# Refining a minibinder against a Fusarium PA14 domain-containing protein

The target was a PA14 domain-containing protein from Fusarium, and the sequence used may represent just one of its domains.

Target sequence: MSSAQGFITSTQPGRFTATFNIDDGVYVFSGNVNPPTQPFQSNFATLEYNSVESLGGFQQFNGIIGSGNEVSFTFSDGTAIKGPLDIPVNPASQVSGTGSWSLS

The starting design was an 84-residue minibinder: MSEEVEKILKEFQEARDDPEKRIELARKLVKLYGLGEEAAEYIKENAFAYLANPALLKSYLEIKHRRKERKQRERLKKEKGENQ

Predicted structure:
């Protein structure tokens, strides 16, 4: 299991991107959450992943936004994205969603 | 180059209450890494994260710098191979 640092940005309800710098690439996950949440932001997010090959294609995830002032997503393949929220989200919301990785 | 980058990163910390100065410093870093306006615009679009996390900004610029150098080396090798 490897780890990388990055950030999460949401500018529209229910939509977000998560960006991580790994080796020689900038990996961006673009996703949606259901139910839609207020916009959220994490400037110090952590990605846990098995290999860079797993950071590709369409992925499904479950998560929680707001619990312990954190955002946490767990992907179907065991990849995880976690980080502190820069602005609290109350009440906490359990979410699910989909999205895709791209290499910038 | 390393001393110049570290100087700018120190100025970054001293400018925490001046977002316009931090943007100016980020542009200086883009120039030091030999990158163009695409990199500068990307940094502006993600300024909340990069202004809060200069180490991540440096990491992004190093990635793009290495990719640009690799593309230049590959172009030069192709030109030499065609001459032989």
């Amino acid at each position: 299991m490897s780890s990388a640092q990055g950030f999460i940005t949401s500018t529209q309800p229910g939509r977000f991107t998560a960006t991580f710098n790994i080796d020689d690439g900038v990996y961006v996950f673009s996703g949606n959450v259901n139910p839609p949440t207020q916009p959220f932001q994490s400037n110090f997010a952590t990605l846990e992943y098995n290999s860079v090959e797993s950071l590709g294609g369409f992925q499904q995830f479950n998560g929680i936004i707001g619990s312990g002032n954190e955002v946490s997503f767990t992907f179907s393949d065991g990849t995880a994205i976690k980080g502190p929220l820069d602005i609290p989200v109350n009440p906490a919301s359990q979410v699910s969603g989909t999205g895709s990785w791209s290499l910038s | 180059m390393s001393e110049e980058v570290e100087k700018i990163l120190k100025e970054f910390q001293e400018a925490r209450d001046d977002p316009e100065k931090r943007i100016e410093l980020a542009r200086k870093l883009v120039k030091l890494y030999g990158l163009g306006e695409e990199a500068a615009e990307y940094i502006k679009e993600n300024a909340f994260a990069y202004l809060a996390n200069p180490a991540l900004l440096k990491s992004y610029l190093e990635i793009k710098h290495r990719r640009k150098e690799r593309k230049q080396r590959e172009r030069l090798k192709k030109e030499k191979g065609e001459n032989q």

The site combined target strands, bearing Phe7, Asn21 and Val26, with loops bearing Asp23, Asp24, Asn43 and Phe44. The binder met it with helix 3, helix 4 and the loop between them.

The structures, and the effect of every sequence change, came from computation rather than measurement. Each variant made one or more swaps in the template, the best binder so far, and was compared with it.

## 1. N53I

Binder Asn53, in the loop between the two helices, rested against the target's Phe44. Swapping it for isoleucine was predicted to be deleterious, and the model could not place the variant with confidence. A hydrophobic residue might seem a natural partner for phenylalanine, but a branched side chain may have fitted this loop poorly.

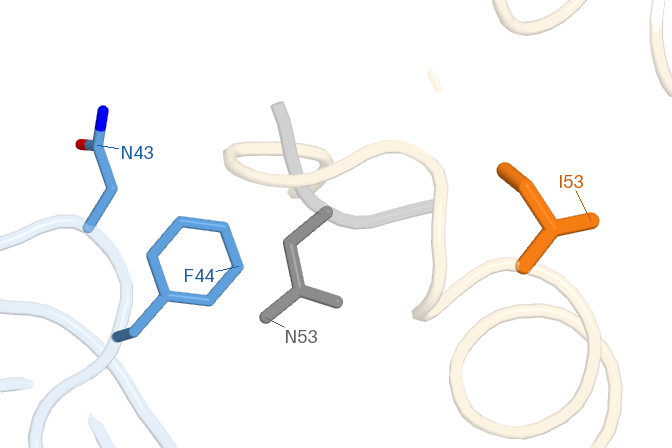
N53I (old side chain gray, new orange) near target Asn43 and Phe44 (blue), with the variant laid onto the earlier design's pose. In every panel, a dashed line is a polar contact in that particular model; a bond that most other predictions lack is treated as absent in the text.

## 2. I63Y

On helix 4, binder Ile63 lay against target Asn21, Asp24, Gly25 and Val26. With tyrosine there, the variant underperformed badly in silico and had no reliable binding mode. The ring was probably too large for a position so close to the target's backbone.

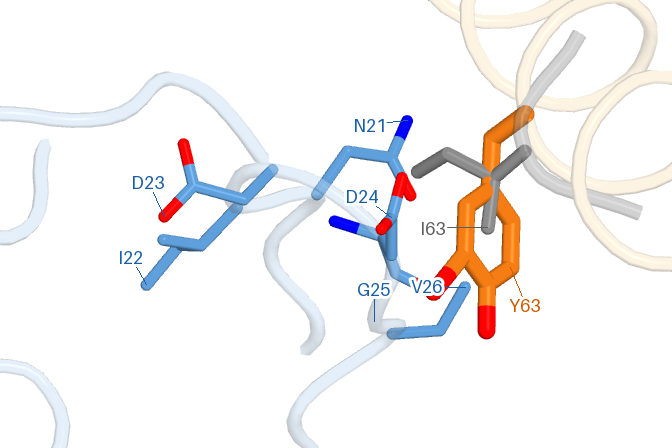
I63Y beside target residues Asn21 through Val26.

## 3. I63T

Threonine next replaced the same isoleucine, which spanned target Asn21 and Asp24 to Val26. This swap was predicted to be strongly beneficial, and the variant became the template.

Thr63 gave up Val26, kept the other contacts and hydrogen-bonded to the backbone of target Asp23. Threonine is branched like isoleucine but smaller and carries a hydroxyl, which likely suited this polar turn. Elsewhere, binder Phe48 gained contact with target Phe7 and Asn43, while the binder's Leu56 and Lys64 lost hydrogen bonds and its Arg66 lost a salt bridge.

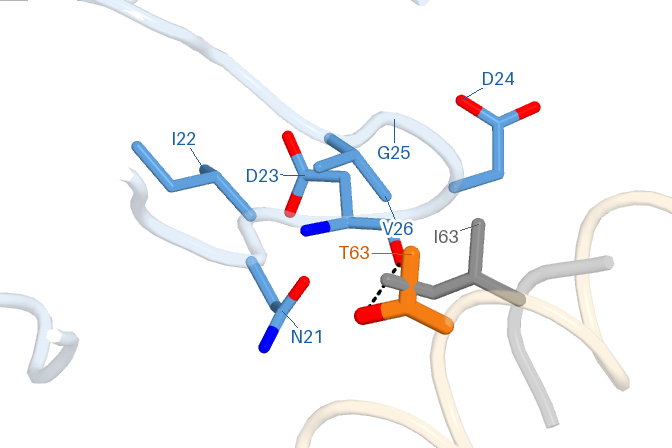
I63T with the target segment from Asn21 to Val26.

## 4. F48Y + A52G + N53R

On helix 3, binder Phe48 touched target Phe7, Gln41 and Asn43, while Ala52 grazed Asn43. Binder Asn53, still against Phe44, now also hydrogen-bonded to the target's Asn43 backbone. Together the swaps were predicted to be highly deleterious, leaving the complex uncertain. A larger ring, a helix-loosening glycine or the removal of Asn53 could each have been responsible.

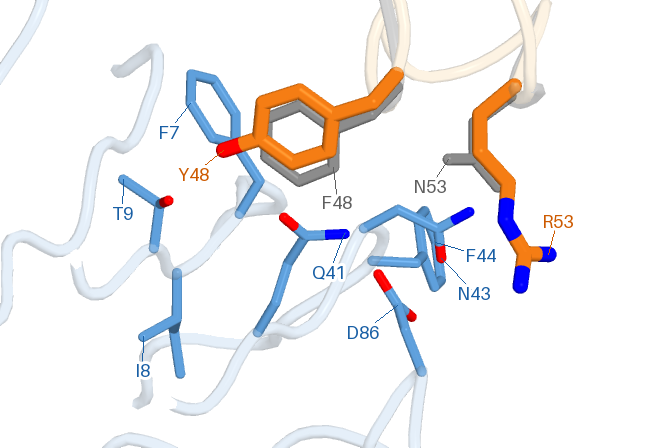
F48Y and N53R near target Phe7, Gln41, Asn43 and Phe44.

## 5. N53F

Phenylalanine alone replaced binder Asn53, the partner of target Phe44 and the Asn43 backbone. The variant underperformed by a wide margin in silico, and no dependable pose emerged. As with isoleucine, the loop had lost a compact amide, and any stacking with Phe44 apparently could not compensate.

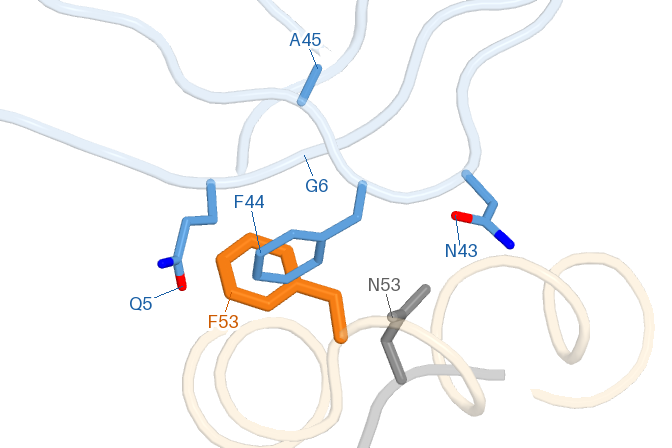
N53F near target Asn43 and Phe44, with the variant superimposed on the earlier design's pose.

## 6. S59H

Binder Ser59, on helix 4, only brushed target Asn21 in this template. Histidine in its place was predicted to be deleterious.

His59 did press against Asn21, but the binder's Tyr50 and Tyr60 lost their contacts with that residue, and Thr63 lost its hydrogen bond to target Asp23. The ring seemed to gain its contact by displacing its neighbours.

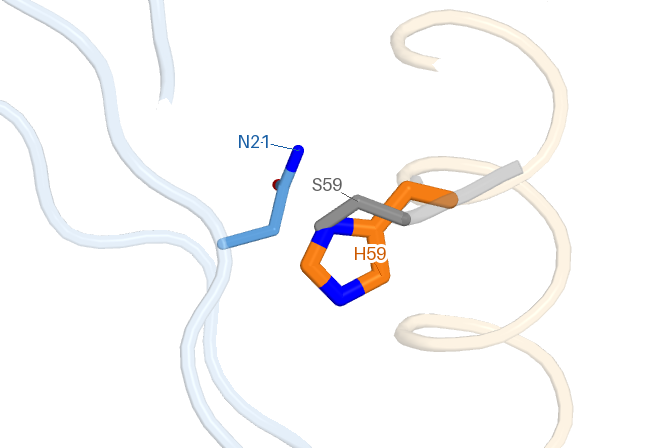
S59H next to target Asn21.

## 7. N46D + F48L + R70L

Binder Asn46 leaned on target Phe7, Phe48 lay across Phe7, Gln41 and Asn43, and Arg70 on helix 4 formed a salt bridge with Asp24. In silico, this variant severely underperformed the template and could not be positioned reliably. Placing a charge beside an aromatic ring and removing a salt bridge were both plausible costs, though no swap was isolated.

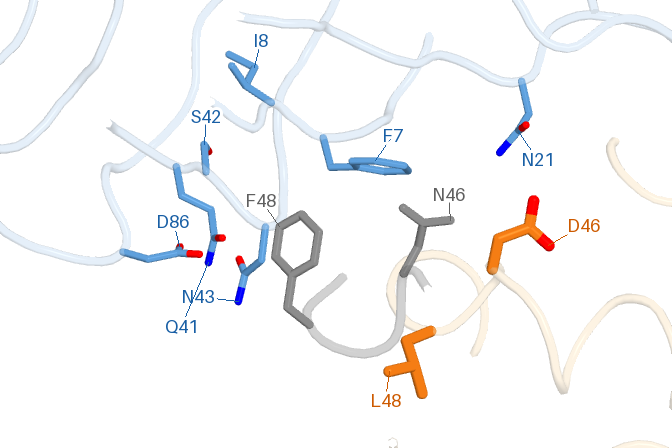
N46D and F48L near target Phe7, Gln41 and Asn43, with the variant overlaid on the earlier design's pose.

## 8. S59Y

Tyrosine took the place of binder Ser59, with its slight contact to target Asn21. The predicted effect was strongly deleterious, with no well-defined complex. Tyrosine is larger than histidine and fared worse, suggesting that there was little room above Asn21.

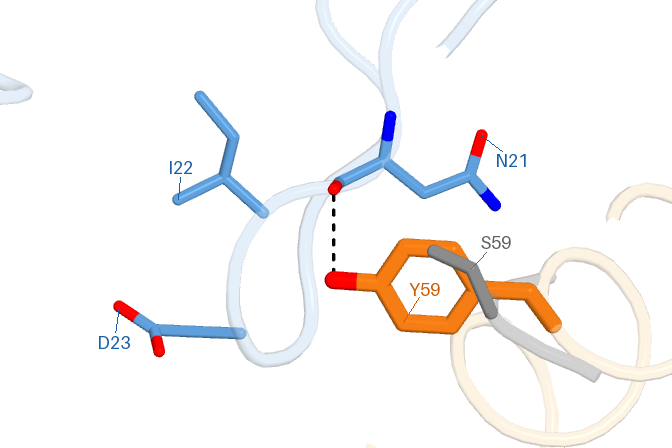
S59Y beside target Asn21, Ile22 and Asp23.

## 9. Y60K

Binder Tyr60, on helix 4, covered target Asn21 and Val26. The lysine variant underperformed heavily in silico, and its placement was uncertain. A flexible, charged chain was probably a poor substitute for a broad ring over the hydrophobic valine.

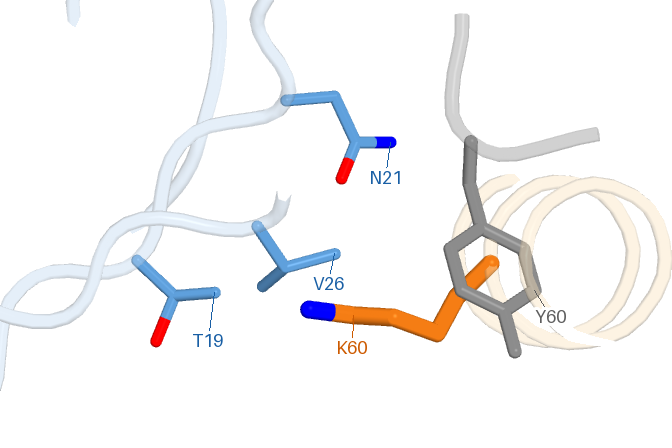
Y60K with target Thr19, Asn21 and Val26.

## 10. A52H + L56Q + R67Y

Binder Ala52 skimmed target Asn43. On helix 4, Leu56 sat against target Gln5 and Gly6, and Arg67 hydrogen-bonded to the Asp24 backbone. The combination was predicted to be deleterious.

His52 still hardly reached Asn43, Gln56 hydrogen-bonded to the backbones of Gly6 and Asn43, and Tyr67 merely rested on Asp24. Removing a positive charge near that aspartate may have outweighed the new bonds, but the swaps could not be judged separately.

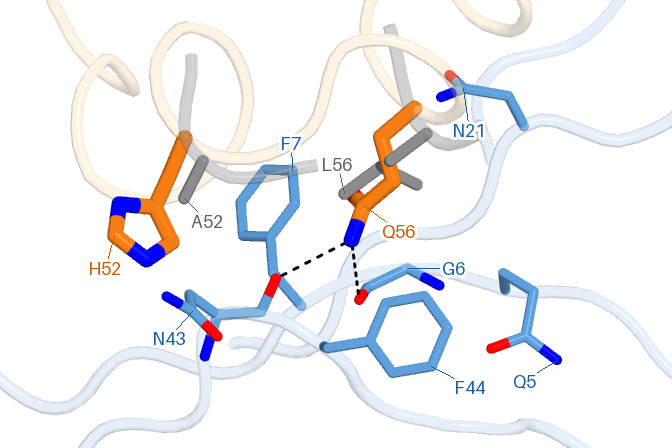
A52H and L56Q near target Gln5, Gly6, Phe7 and Asn43.

## 11. Y42T + Y50R + Y60R

Three binder tyrosines changed at once. On helix 3, Tyr42 lightly touched target Phe7, Thr19 and Val26, and Tyr50 lay on Phe7 while hydrogen-bonding to Asn21. Tyr60 covered Asn21 and Val26. A large deleterious effect was predicted, and the model found no convincing pose. Charged chains likely made poor cover for Phe7 and Val26, in keeping with Y60K, although any of the swaps could have contributed.

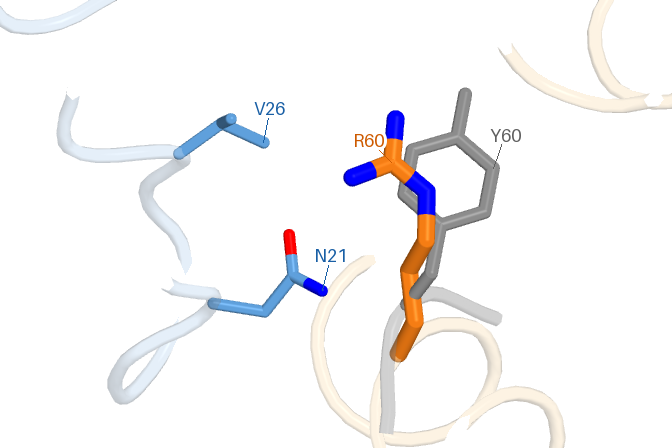
Y60R near target Asn21 and Val26, with the variant laid onto the earlier design's pose.

## 12. F48V

Valine replaced binder Phe48, whose ring reached target Phe7, Gln41 and Asn43. The variant outperformed the template in silico and took its place.

Val48 touched only Gln41. However, binder Ala52 settled onto target Asn43, Leu56 reached Phe7, and Ser59 hydrogen-bonded to Asn21. The binder's Tyr50 and Tyr60 let go of Asn21, and Ala49 left Asn43. The smaller side chain may have let the helices seat more comfortably.

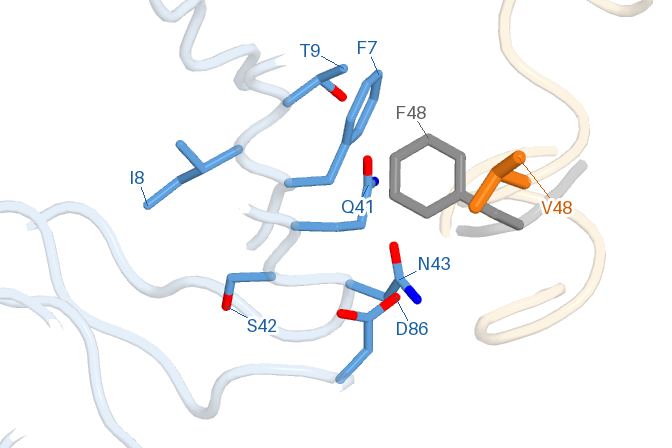
F48V near target Phe7, Gln41 and Asn43.

## 13. Y42H + Y60F + R70T

Binder Tyr42 grazed target Phe7, Thr19 and Val26, Tyr60 lay on Val26, and Arg70 both touched and salt-bridged Asp24. These swaps were predicted to be highly deleterious.

His42 remained peripheral and Phe60 kept the Val26 contact, but Thr70 scarcely reached Asp24. Binder Asn53 also lost its backbone hydrogen bond. The missing salt bridge was a reasonable suspect, since the variant with R70L also suffered, but neither changed Arg70 alone.

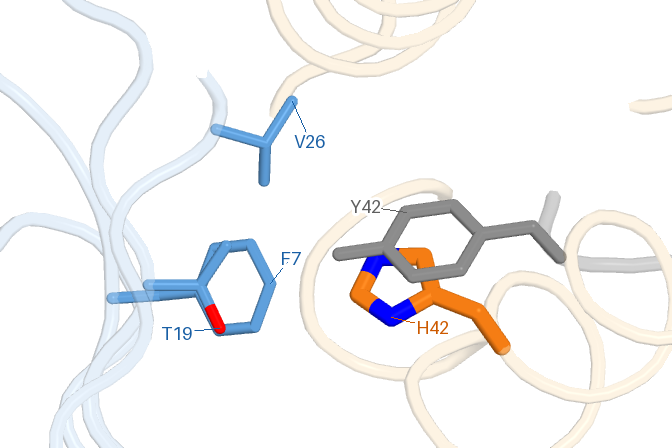
Y42H with target Phe7, Thr19 and Val26.

## 14. L56N

Binder Leu56, now resting on target Gly6 and Phe7, was changed to asparagine. The swap was predicted to be neutral, so the template stayed. Asn56 hydrogen-bonded to the target's Asn43 backbone while binder Asn53 lost its own bond there, which looked like a roughly even trade.

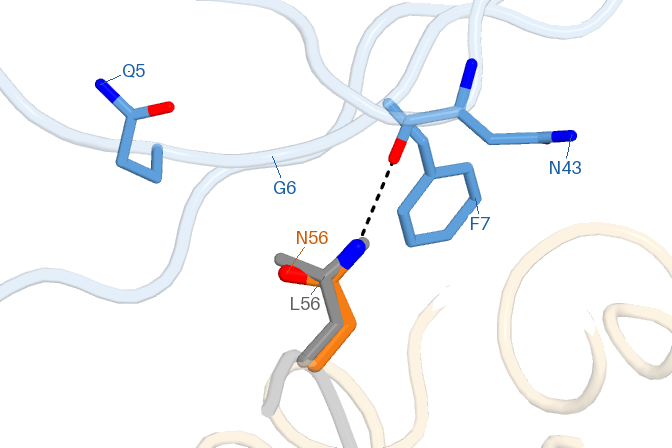
L56N among target Gln5, Gly6, Phe7 and Asn43.

## 15. L51V + L56N + K71L

The swap of binder Leu56, which touched target Gly6 and Phe7, was joined by swaps at Leu51 on helix 3 and Lys71 on helix 4, neither in steady contact with the target. The set was predicted to be beneficial, and all three were carried forward.

Asn56 lay against Gly6 and hydrogen-bonded to the backbones of Gly6 and Asn43, this time with Asn53 keeping its bond. Val51 and Leu71 still made no lasting target contact. Because L56N alone had been neutral, one or both may have helped indirectly, in a way their contacts did not explain.

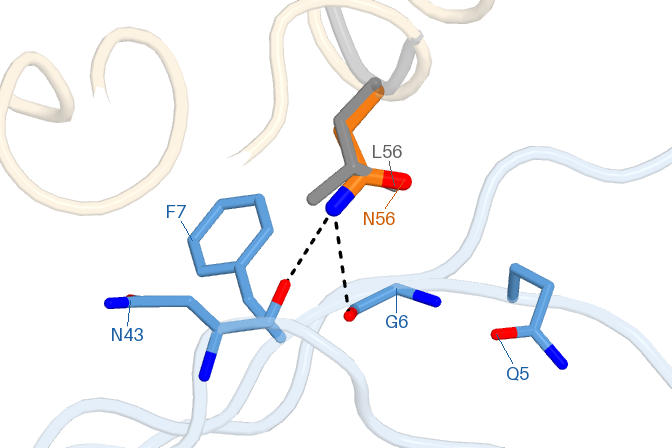
L56N with target Gln5, Gly6, Phe7 and Asn43.

## 16. N56L

Binder Asn56, bonded to the backbones of target Gly6 and Asn43, was returned to leucine. The variant performed on a par with the template in silico, and Asn56 was retained. Leu56 nestled against Gln5, Gly6 and Phe7, so nonpolar contact and hydrogen bonding appeared to serve about equally here. This again pointed to the other two swaps as the source of the previous gain.

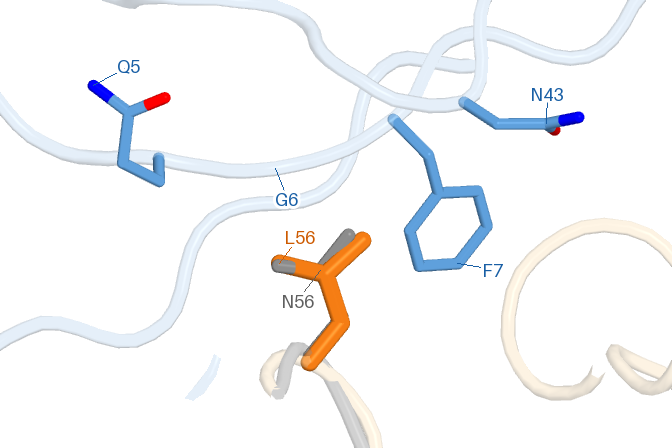
N56L beside target Gln5, Gly6, Phe7 and Asn43.

## 17. N53Q

Glutamine lengthened binder Asn53, which touched target Phe44 and bonded to the Asn43 backbone, by one methylene. The variant greatly underperformed in silico.

Gln53 touched Asn43 but lost both the hydrogen bond and Phe44, and binder Asn56 lost its bond to target Gly6. An amide alone was apparently not enough, as the loop seemed to need asparagine's exact reach.

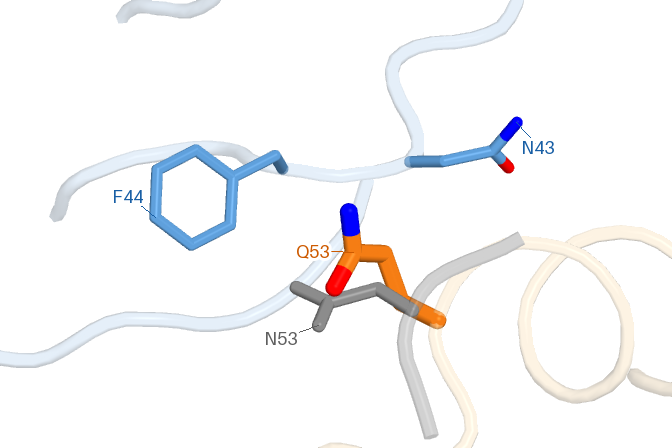
N53Q next to target Asn43 and Phe44.

## 18. K64S

Binder Lys64, on helix 4, lay along target Val26 and hydrogen-bonded to Ser104. Shortening it to serine was predicted to be deleterious. Ser64 hardly reached Val26 and made no bond to Ser104, suggesting that lysine's length supported both contacts.

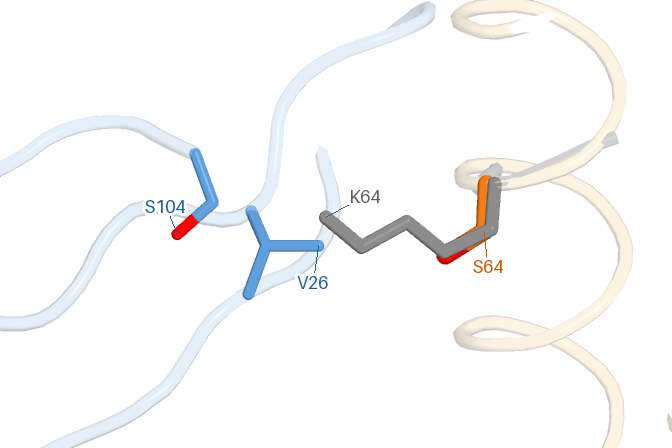
K64S with target Val26 and Ser104.

## What this target wants from a binder

The best design was variant 15, carrying F48V + L51V + L56N + I63T + K71L. It far outperformed the starting design in silico, and its interface was modelled with confidence.

Final sequence: MSEEVEKILKEFQEARDDPEKRIELARKLVKLYGLGEEAAEYIKENAVAYVANPANLKSYLETKHRRKERLQRERLKKEKGENQ

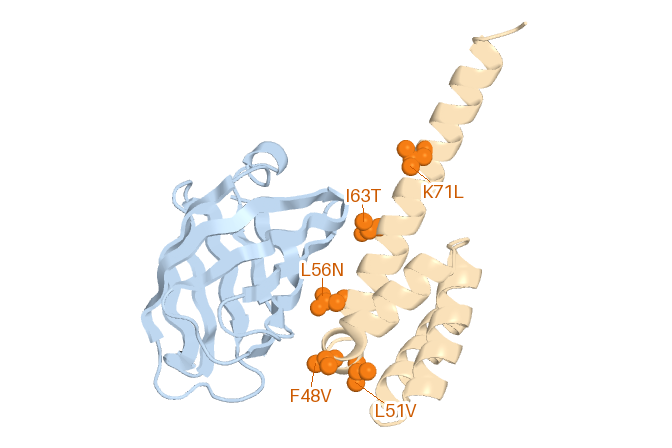
The final complex, with the target in pale blue, the binder in pale orange and side chains that differ from the start as orange spheres.

The predictions favored compact side chains where the binder came closest: threonine at 63 against the target's Asn21 to Gly25 turn, serine at 59 over Asn21, and valine rather than phenylalanine at 48 beside Gln41. They favored asparagine at binder position 53, against target Asn43 and Phe44, over every replacement tried, while 56 accepted leucine or asparagine. Val51 and Leu71 were favored as a pair, for unclear reasons.

Binder Asn46, Ala49 and Tyr50 covered target Phe7, while Tyr60 and Lys64 covered Val26, with Lys64 also reaching Ser104. Binder Arg66, Arg67 and Arg70 met the acidic Asp23 and Asp24 loop. Of these, only Tyr60 and Lys64 were tested singly, so the case for the rest was weaker.

The predictions argued against rings at binder positions 59 and 63, a lysine at 60, a short side chain at 64 and even a conservative swap at 53. More tentatively, they disfavored removing positive charge opposite the target's Asp24.